# Mutational analysis of a nanobody designed against a WYL domain-containing protein

The starting design was a 114-residue nanobody modelled against the β-strands of a WYL domain-containing protein from Bacillaceae. All structures and binding outcomes described here were computed, and none was measured.

Target sequence: MHQLLNRSMIEHLPLEIIYHARDQSISQRLIRVIRMEEACCVAYCYTRKQVRTFRWDGILAVAVFRKNKGTEKRSGA

Starting nanobody: QVQLQESGGGLVQAGGSLRLSCAASGSISSFTYMGWYRQAPGKQREFVAISLRVGTHYAGSVKGRFTISRDNAKNTVYLQMNSLEPEDTAVYYCNVLLGGTNYWGQGTQVTVSA

Co-folded model of the target and the binder:
Amino acid sequence: MHQLLNRSMIEHLPLEIIYHARDQSISQRLIRVIRMEEACCVAYCYTRKQVRTFRWDGILAVAVFRKNKGTEKRSGA
Amino acid sequence: QVQLQESGGGLVQAGGSLRLSCAASGSISSFTYMGWYRQAPGKQREFVAISLRVGTHYAGSVKGRFTISRDNAKNTVYLQMNSLEPEDTAVYYCNVLLGGTNYWGQGTQVTVSA
């Protein structure tokens, strides 16, 4: 898990995570890690279009984001 | 788009066991995560268990007593509930996480009598 997060930070690699928030919600997020801190990572969350903080103990799963099928047209940010 | 069918709820005595099933249908992708939540009367819905692509995660109150498993060929998730206690009494909801969206079943009642 740590290796993928570090790769996201260094290589600007998008990651899919499953996150367990303190309100007990579980969500799927698409992120790019900006920096890693002792208790959390700070990441750009593509799903929310915001920089968010993710506690390490809340990150349940991490995978490289895979875009299967076709290229979709996207407006620039 | 995702339809969920839960089954297996019922009445059981404390110390007993039940097995819940949830079959998912509709537009499913390989990145779907499946799990269980529960809601007791007068309380907010709480997380119980989730099947991840690698491994599982449990709420602390059920760890060691409940086991989630999954049949990917059938897009079905199971919850084996052992050593049931009256505090496990709740409506149990199947949940699917797909593309950032939560889908919910209608729920199945589990009642544990003393």

Residues are numbered sequentially along each chain, without an antibody numbering scheme. In CDR1, Phe31 lay against target Arg66 and Tyr33 against target Ile18. Framework Phe47 and CDR2 Ile50 met target Ile26. Also in CDR2, Leu52 covered target Ile18, Leu60 and Ala61, Arg53 formed a salt bridge with target Glu16, and His57 touched target Leu60. In CDR3, Leu97 rested on target Ser27 and Gln28, while Gly99 and Gly100 made backbone hydrogen bonds to that glutamine.

Each trial mutated the nanobody and was compared with its parent, the best design up to that point.

## 1. His57Trp and Gly99Tyr

Against the parent, His57Trp with Gly99Tyr likely lost on binding. His57 had touched target Leu60, and Gly99 had hydrogen-bonded to target Gln28. The variant could not be placed reliably, so whether the larger rings disrupted these contacts remained unknown.

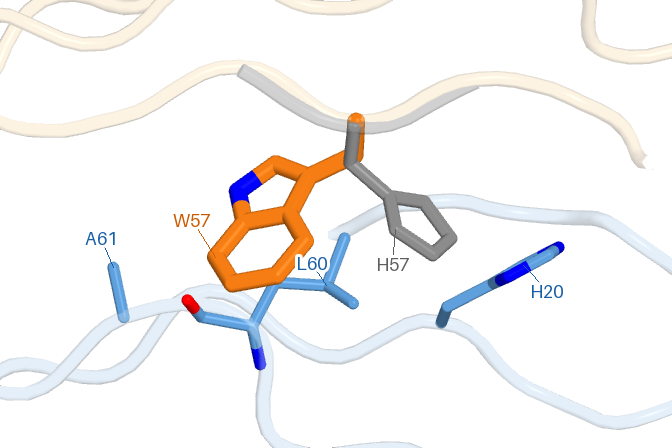
His57Trp (old side chain gray, new orange) in the variant laid onto the parent's pose, with target His20, Leu60 and Ala61 in blue. Throughout, dashed lines are the polar contacts of just the one model drawn; only those that persist from model to model count as bonds in the text.

## 2. Thr32Ser and His57Trp

Thr32Ser with His57Trp was a predicted downgrade to binding. Thr32 in CDR1 had no steady target contact, whereas His57 had met target Leu60. No dependable pose emerged to explain the result. Tryptophan was common to both losses but had not been tested alone.

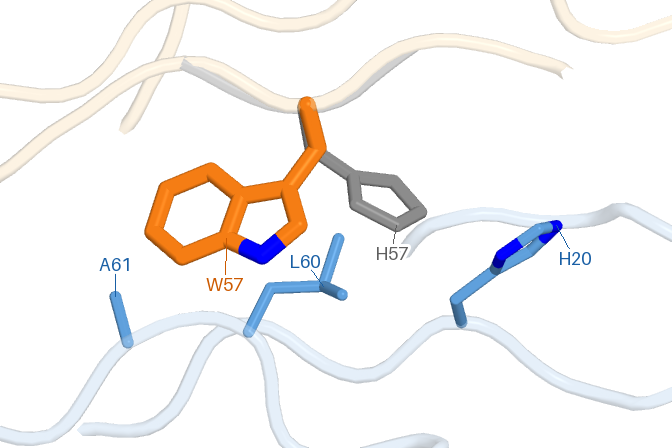
His57Trp in the variant laid onto the parent's pose, with target His20, Leu60 and Ala61.

## 3. Thr32Ser and Leu98Glu

The nanobody with Thr32Ser and Leu98Glu was expected to bind less avidly than the parent. Thr32 had made no lasting contact and Leu98 in CDR3 had only grazed target Gln28. The variant's placement was uncertain, and these sparse contacts did not account for the loss.

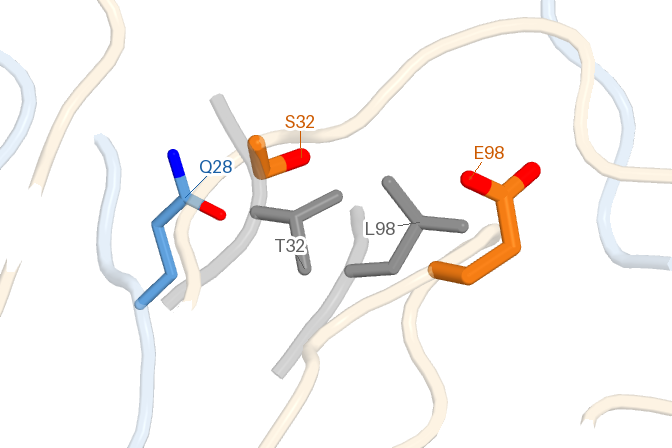
Leu98Glu and Thr32Ser with target Gln28.

## 4. Arg53Ile and Leu97Asp

Arg53Ile with Leu97Asp reduced predicted binding. Isoleucine could not replace the salt bridge to target Glu16, and aspartate introduced a charge where leucine had lain on target Ser27 and Gln28. Either could have been costly, but no reliable pose was found. The starting design remained the parent.

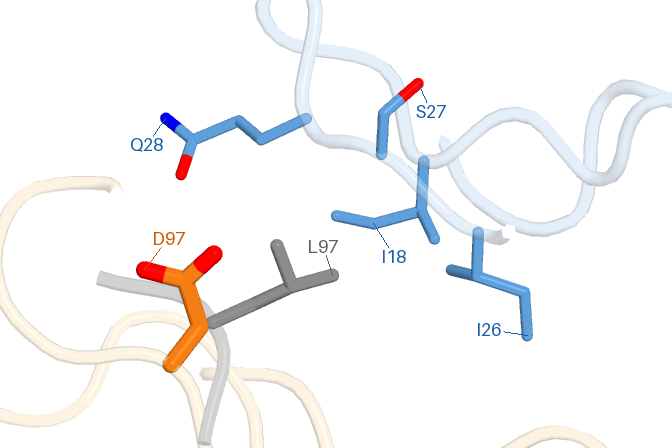
Leu97Asp with target Ile18, Ile26, Ser27 and Gln28.

## 5. Val54Gly, His57Trp and Leu98Glu

The model indicated that Val54Gly, His57Trp and Leu98Glu together greatly strengthened the interface. The nanobody adopted a different pose, with Trp57 against target Met1, Ala61 and Val62, whereas histidine had met Leu60. Neither Gly54 in CDR2 nor Glu98 held a steady contact.

The broad indole ring plausibly suited this nonpolar patch. However, Trp57 and Glu98 had each appeared in losing variants, so any benefit depended on context. Glycine may have let CDR2 settle differently, although it was not tested alone. This variant became the parent.

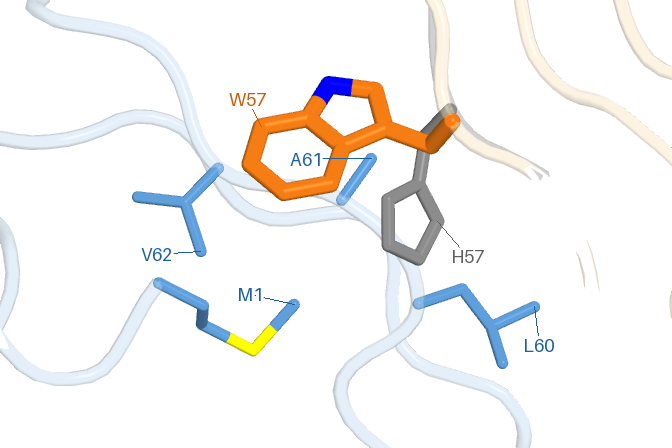
His57Trp with the old binder laid onto the new pose, beside target Met1, Leu60, Ala61 and Val62.

## 6. Leu52Asp and Trp57Tyr

Leu52Asp with Trp57Tyr likely lost to the new parent on binding by a wide margin. Leu52 had covered target Ile18, Ala61, Val62 and Ala63, a hydrophobic surface ill suited to a carboxylate. Tyrosine also offered a smaller ring to the patch beneath Trp57. Both explanations remained inferences, as the variant had no trustworthy pose.

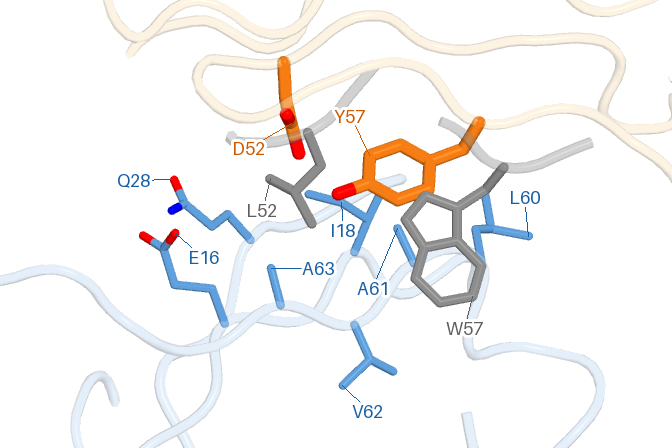
Leu52Asp and Trp57Tyr with target Glu16, Ile18, Gln28 and Leu60 to Ala63.

## 7. Tyr33His, Arg53Lys and Trp57Tyr

Tyr33His, Arg53Lys and Trp57Tyr amounted to a large predicted downgrade. The original residues had engaged target Ile18, target Glu16 and Ala63, and the patch around target Val62, respectively. Each replacement kept an aromatic ring or a positive charge but was smaller, suggesting that shape also mattered. The variant could not be positioned with confidence.

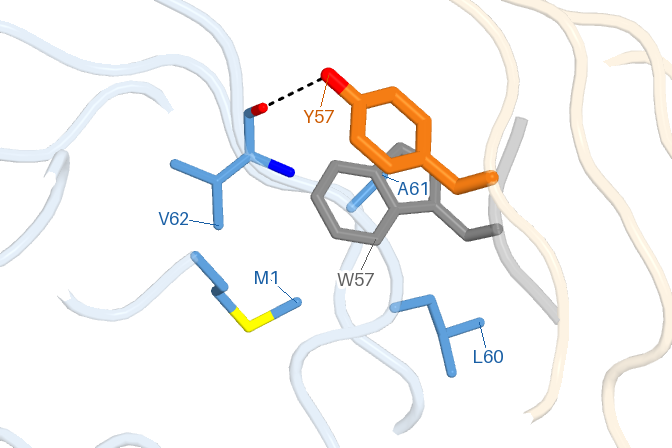
Trp57Tyr with target Met1, Leu60, Ala61 and Val62.

## 8. Leu52Phe and Gly99Tyr

With Leu52Phe and Gly99Tyr, the nanobody was expected to bind about as avidly as the parent. Phe52 retained target Ile18, Ala61 and Ala63 and exchanged Val62 for Glu16 and Gln28. Tyr99, like glycine in this parent, found no steady partner. Trp57 gained target Leu60, while Ile50 lost target Ala61 and Arg53 lost its packing against target Glu16. These changes may have offset one another, and the parent was retained.

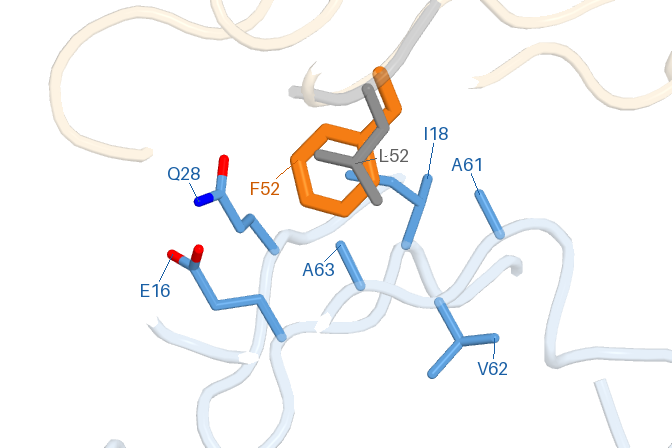
Leu52Phe with target Glu16, Ile18, Gln28 and Ala61 to Ala63.

## 9. Leu52Phe and Leu97Gly

Leu52Phe with Leu97Gly boosted predicted binding. Phe52 lay across target Glu16, Ile18, Ala61 and Ala63, while Gly97 gave up leucine's contacts with target Ile26, Ser27 and Gln28. Ile50 and Arg53 lost the same packing as in trial 8, and Trp57 left target Met1.

The contacts alone did not explain the gain. Since Phe52 had only tied alongside Tyr99, added flexibility or room in CDR3 may have contributed. Both mutations were carried forward.

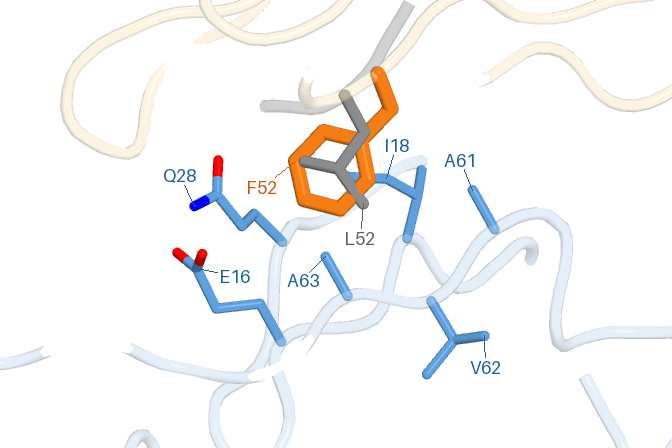
Leu52Phe with target Glu16, Ile18, Gln28 and Ala61 to Ala63.

## 10. Thr32Asp and Tyr33Gly

In the model, Thr32Asp with Tyr33Gly greatly weakened the interface. Thr32 had by now formed a hydrogen bond to target Gln28, which aspartate replaced with packing alone. Gly33 lost the tyrosine's contacts with target Ile18 and Ile26, probably leaving these hydrophobic residues less covered. New packing of Phe52 against target Gln28 and Asn102 against target Ile26 evidently did not compensate.

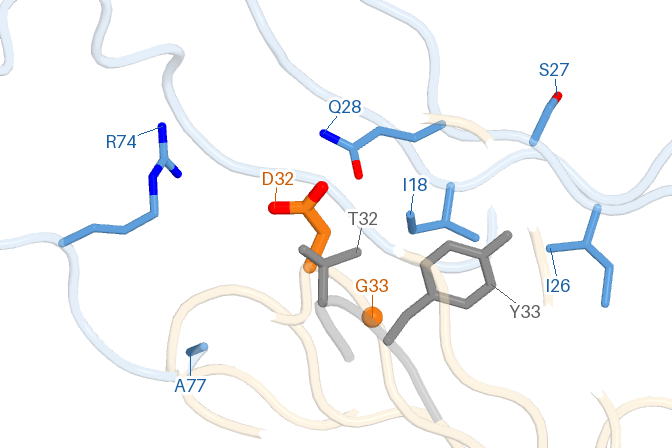
Tyr33Gly and Thr32Asp with target Ile18, Ile26, Ser27, Gln28, Arg74 and Ala77.

## 11. Thr32Leu, Phe52Thr and Arg53His

Thr32Leu, Phe52Thr and Arg53His likely lost heavily to the parent on binding. Together they removed the hydroxyl available to target Gln28, the ring over target Ile18 and the arginine paired with target Glu16. With no reliable pose, the loss could not be apportioned among them.

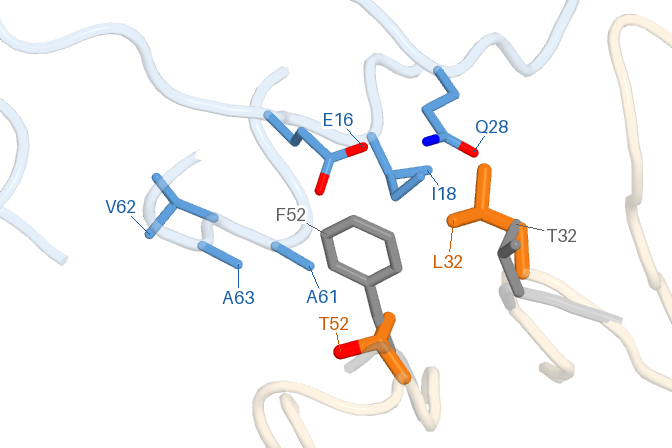
Phe52Thr and Thr32Leu in the variant laid onto the parent's pose, with target Glu16, Ile18, Gln28 and Ala61 to Ala63.

## 12. Ile50Met and Arg53His

Ile50Met with Arg53His was a large predicted downgrade. Met50 kept target Ile18 but lost Leu60. His53 still touched target Ala63, but a hydrogen bond replaced the salt bridge to target Glu16. Histidine is shorter than arginine and mostly neutral, so weaker charge pairing was a plausible cause, as was the poorer fit of methionine.

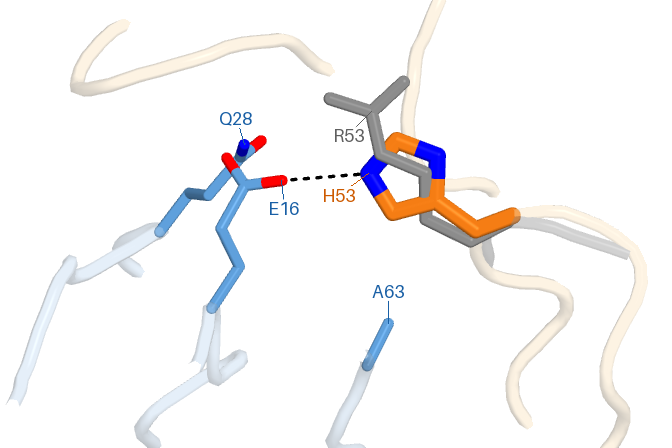
Arg53His with target Glu16, Gln28 and Ala63.

## 13. Gly99Tyr and Gly100Arg

The nanobody with Gly99Tyr and Gly100Arg was expected to bind more avidly than the parent. Neither glycine had held a steady contact. Tyr99 now hydrogen-bonded to target Glu16 and lay against Glu16, Gln28, Arg29 and Leu30, a mixed surface suited to a ring bearing a hydroxyl. Arg100 had no steady partner, while Thr32 and Phe52 gained packing against target Gln28.

Tyr99 had not engaged the target in trial 8, so its fit may have depended on Gly97 or Arg100. This variant became the parent.

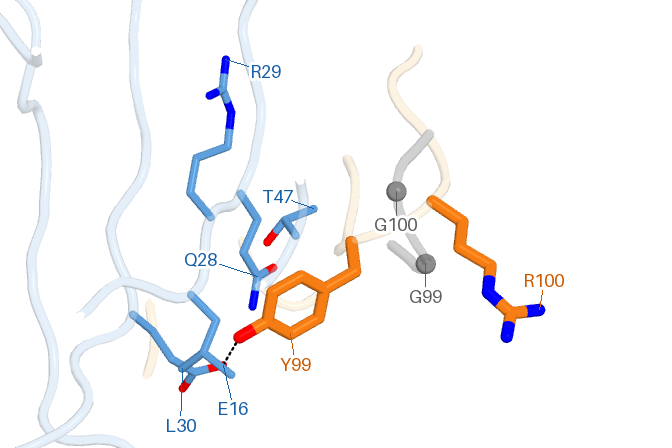
Gly99Tyr and Gly100Arg with the old binder laid onto the new pose, beside target Glu16, Gln28, Arg29, Leu30 and Thr47.

## 14. Asn95Arg and Tyr99Pro

Asn95Arg with Tyr99Pro sharply reduced predicted binding. Arg95 in CDR3 preserved asparagine's contact with target Ile26 but brought a charge beside that hydrophobic residue. Pro99 only brushed target Gln28, forfeiting tyrosine's hydrogen bond and broad packing, and Ile50 lost target Leu60. Removal of the tyrosine was the most visible explanation, though it was not isolated.

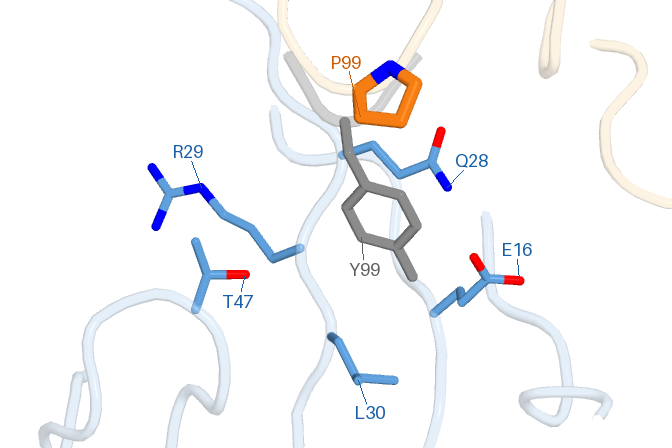
Tyr99Pro with target Glu16, Gln28, Arg29, Leu30 and Thr47.

## 15. Phe52Leu and Tyr99Arg

The model indicated that Phe52Leu with Tyr99Arg greatly weakened the interface. Leu52 regained target Val62 but lost Glu16 and Gln28. Arg99 made only a backbone hydrogen bond to target Gln28, and Thr32 no longer packed against that residue. The two rings had apparently covered the surface around target Glu16 and Gln28 better than their replacements did.

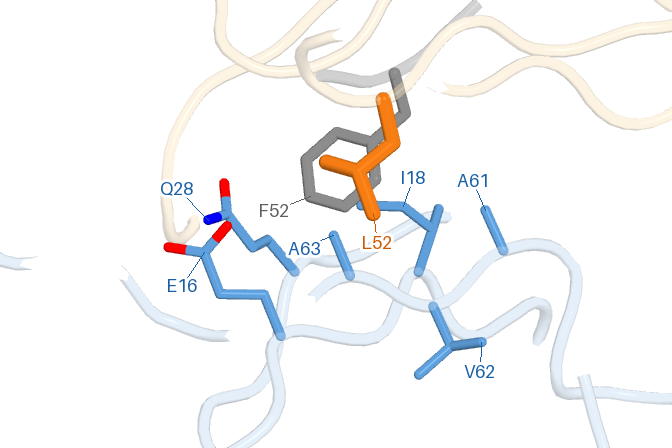
Phe52Leu with target Glu16, Ile18, Gln28 and Ala61 to Ala63.

## 16. Phe52Tyr, Arg53Val and Tyr99Arg

Against the parent, Phe52Tyr, Arg53Val and Tyr99Arg likely lost on binding by a large margin. The pose shifted, and Tyr52 hydrogen-bonded to target Glu16 while losing Gln28 and Ala63. Val53 kept target Ala63 but could form no salt bridge, and Arg99 made only a main-chain hydrogen bond with target Gln28. Arg100 reached target Thr47, while Thr32 lost its packing against target Gln28. The new contacts apparently could not replace those of Arg53 and Tyr99.

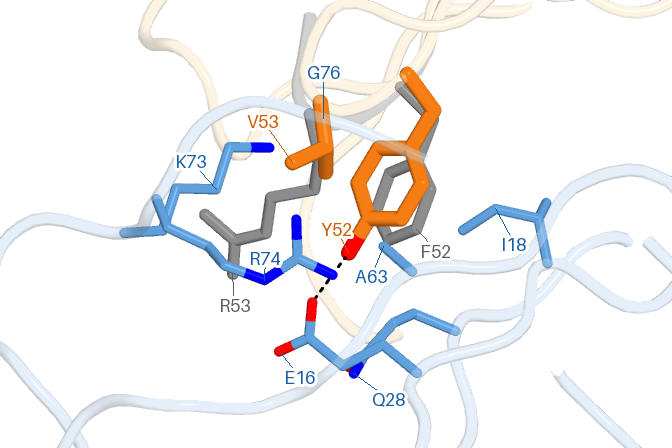
Phe52Tyr and Arg53Val with target Glu16, Ile18, Gln28, Ala63, Lys73, Arg74 and Gly76.

## The best design and the target's preferences

The best design came from trial 13 and carried Leu52Phe, Val54Gly, His57Trp, Leu97Gly, Leu98Glu, Gly99Tyr and Gly100Arg. It was predicted to bind far better than the starting design, through a confidently modelled interface.

Final sequence: QVQLQESGGGLVQAGGSLRLSCAASGSISSFTYMGWYRQAPGKQREFVAISFRGGTWYAGSVKGRFTISRDNAKNTVYLQMNSLEPEDTAVYYCNVGEYRTNYWGQGTQVTVSA

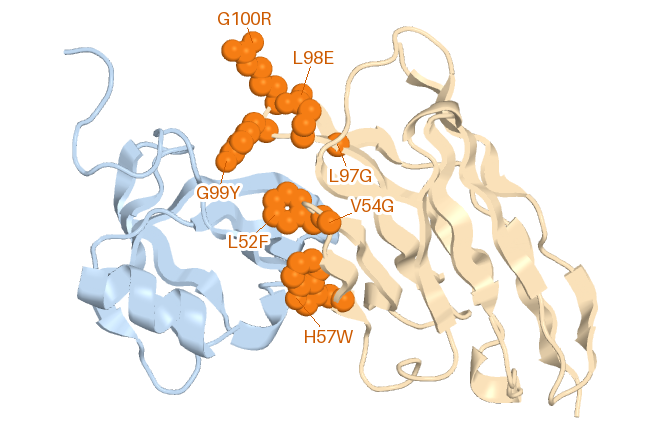
The final complex, with the target in pale blue, the binder in pale orange and side chains that differ from the start as orange spheres.

The predictions favored nonpolar cover for the target's hydrophobic strands. Tyr33, Ile50 and Phe52 covered target Ile18, and Trp57 lay over target Ala61 and Val62. Target Ile26 was met by Tyr33, Asn95, Asn102 and framework Tyr37 and Trp104, while Tyr37, Phe47 and Ile50 contacted target Leu60. The framework contacts were never tested by mutation.

At the polar edge, the predictions favored Arg53 for a salt bridge to target Glu16, Thr32 for a hydrogen bond to target Gln28, and Tyr99 for combining packing with a hydrogen bond to target Glu16. Glycine at 54 and 97, Glu98 and Arg100 accompanied predicted gains without steady contacts, so their roles remained uncertain.

Because mutations were always combined, individual preferences were inferred. On that basis, the predictions argued against small or charged residues at binder position 52, smaller side chains at 33 and 57, any of the tested replacements for Arg53, and proline or arginine in place of an engaged Tyr99.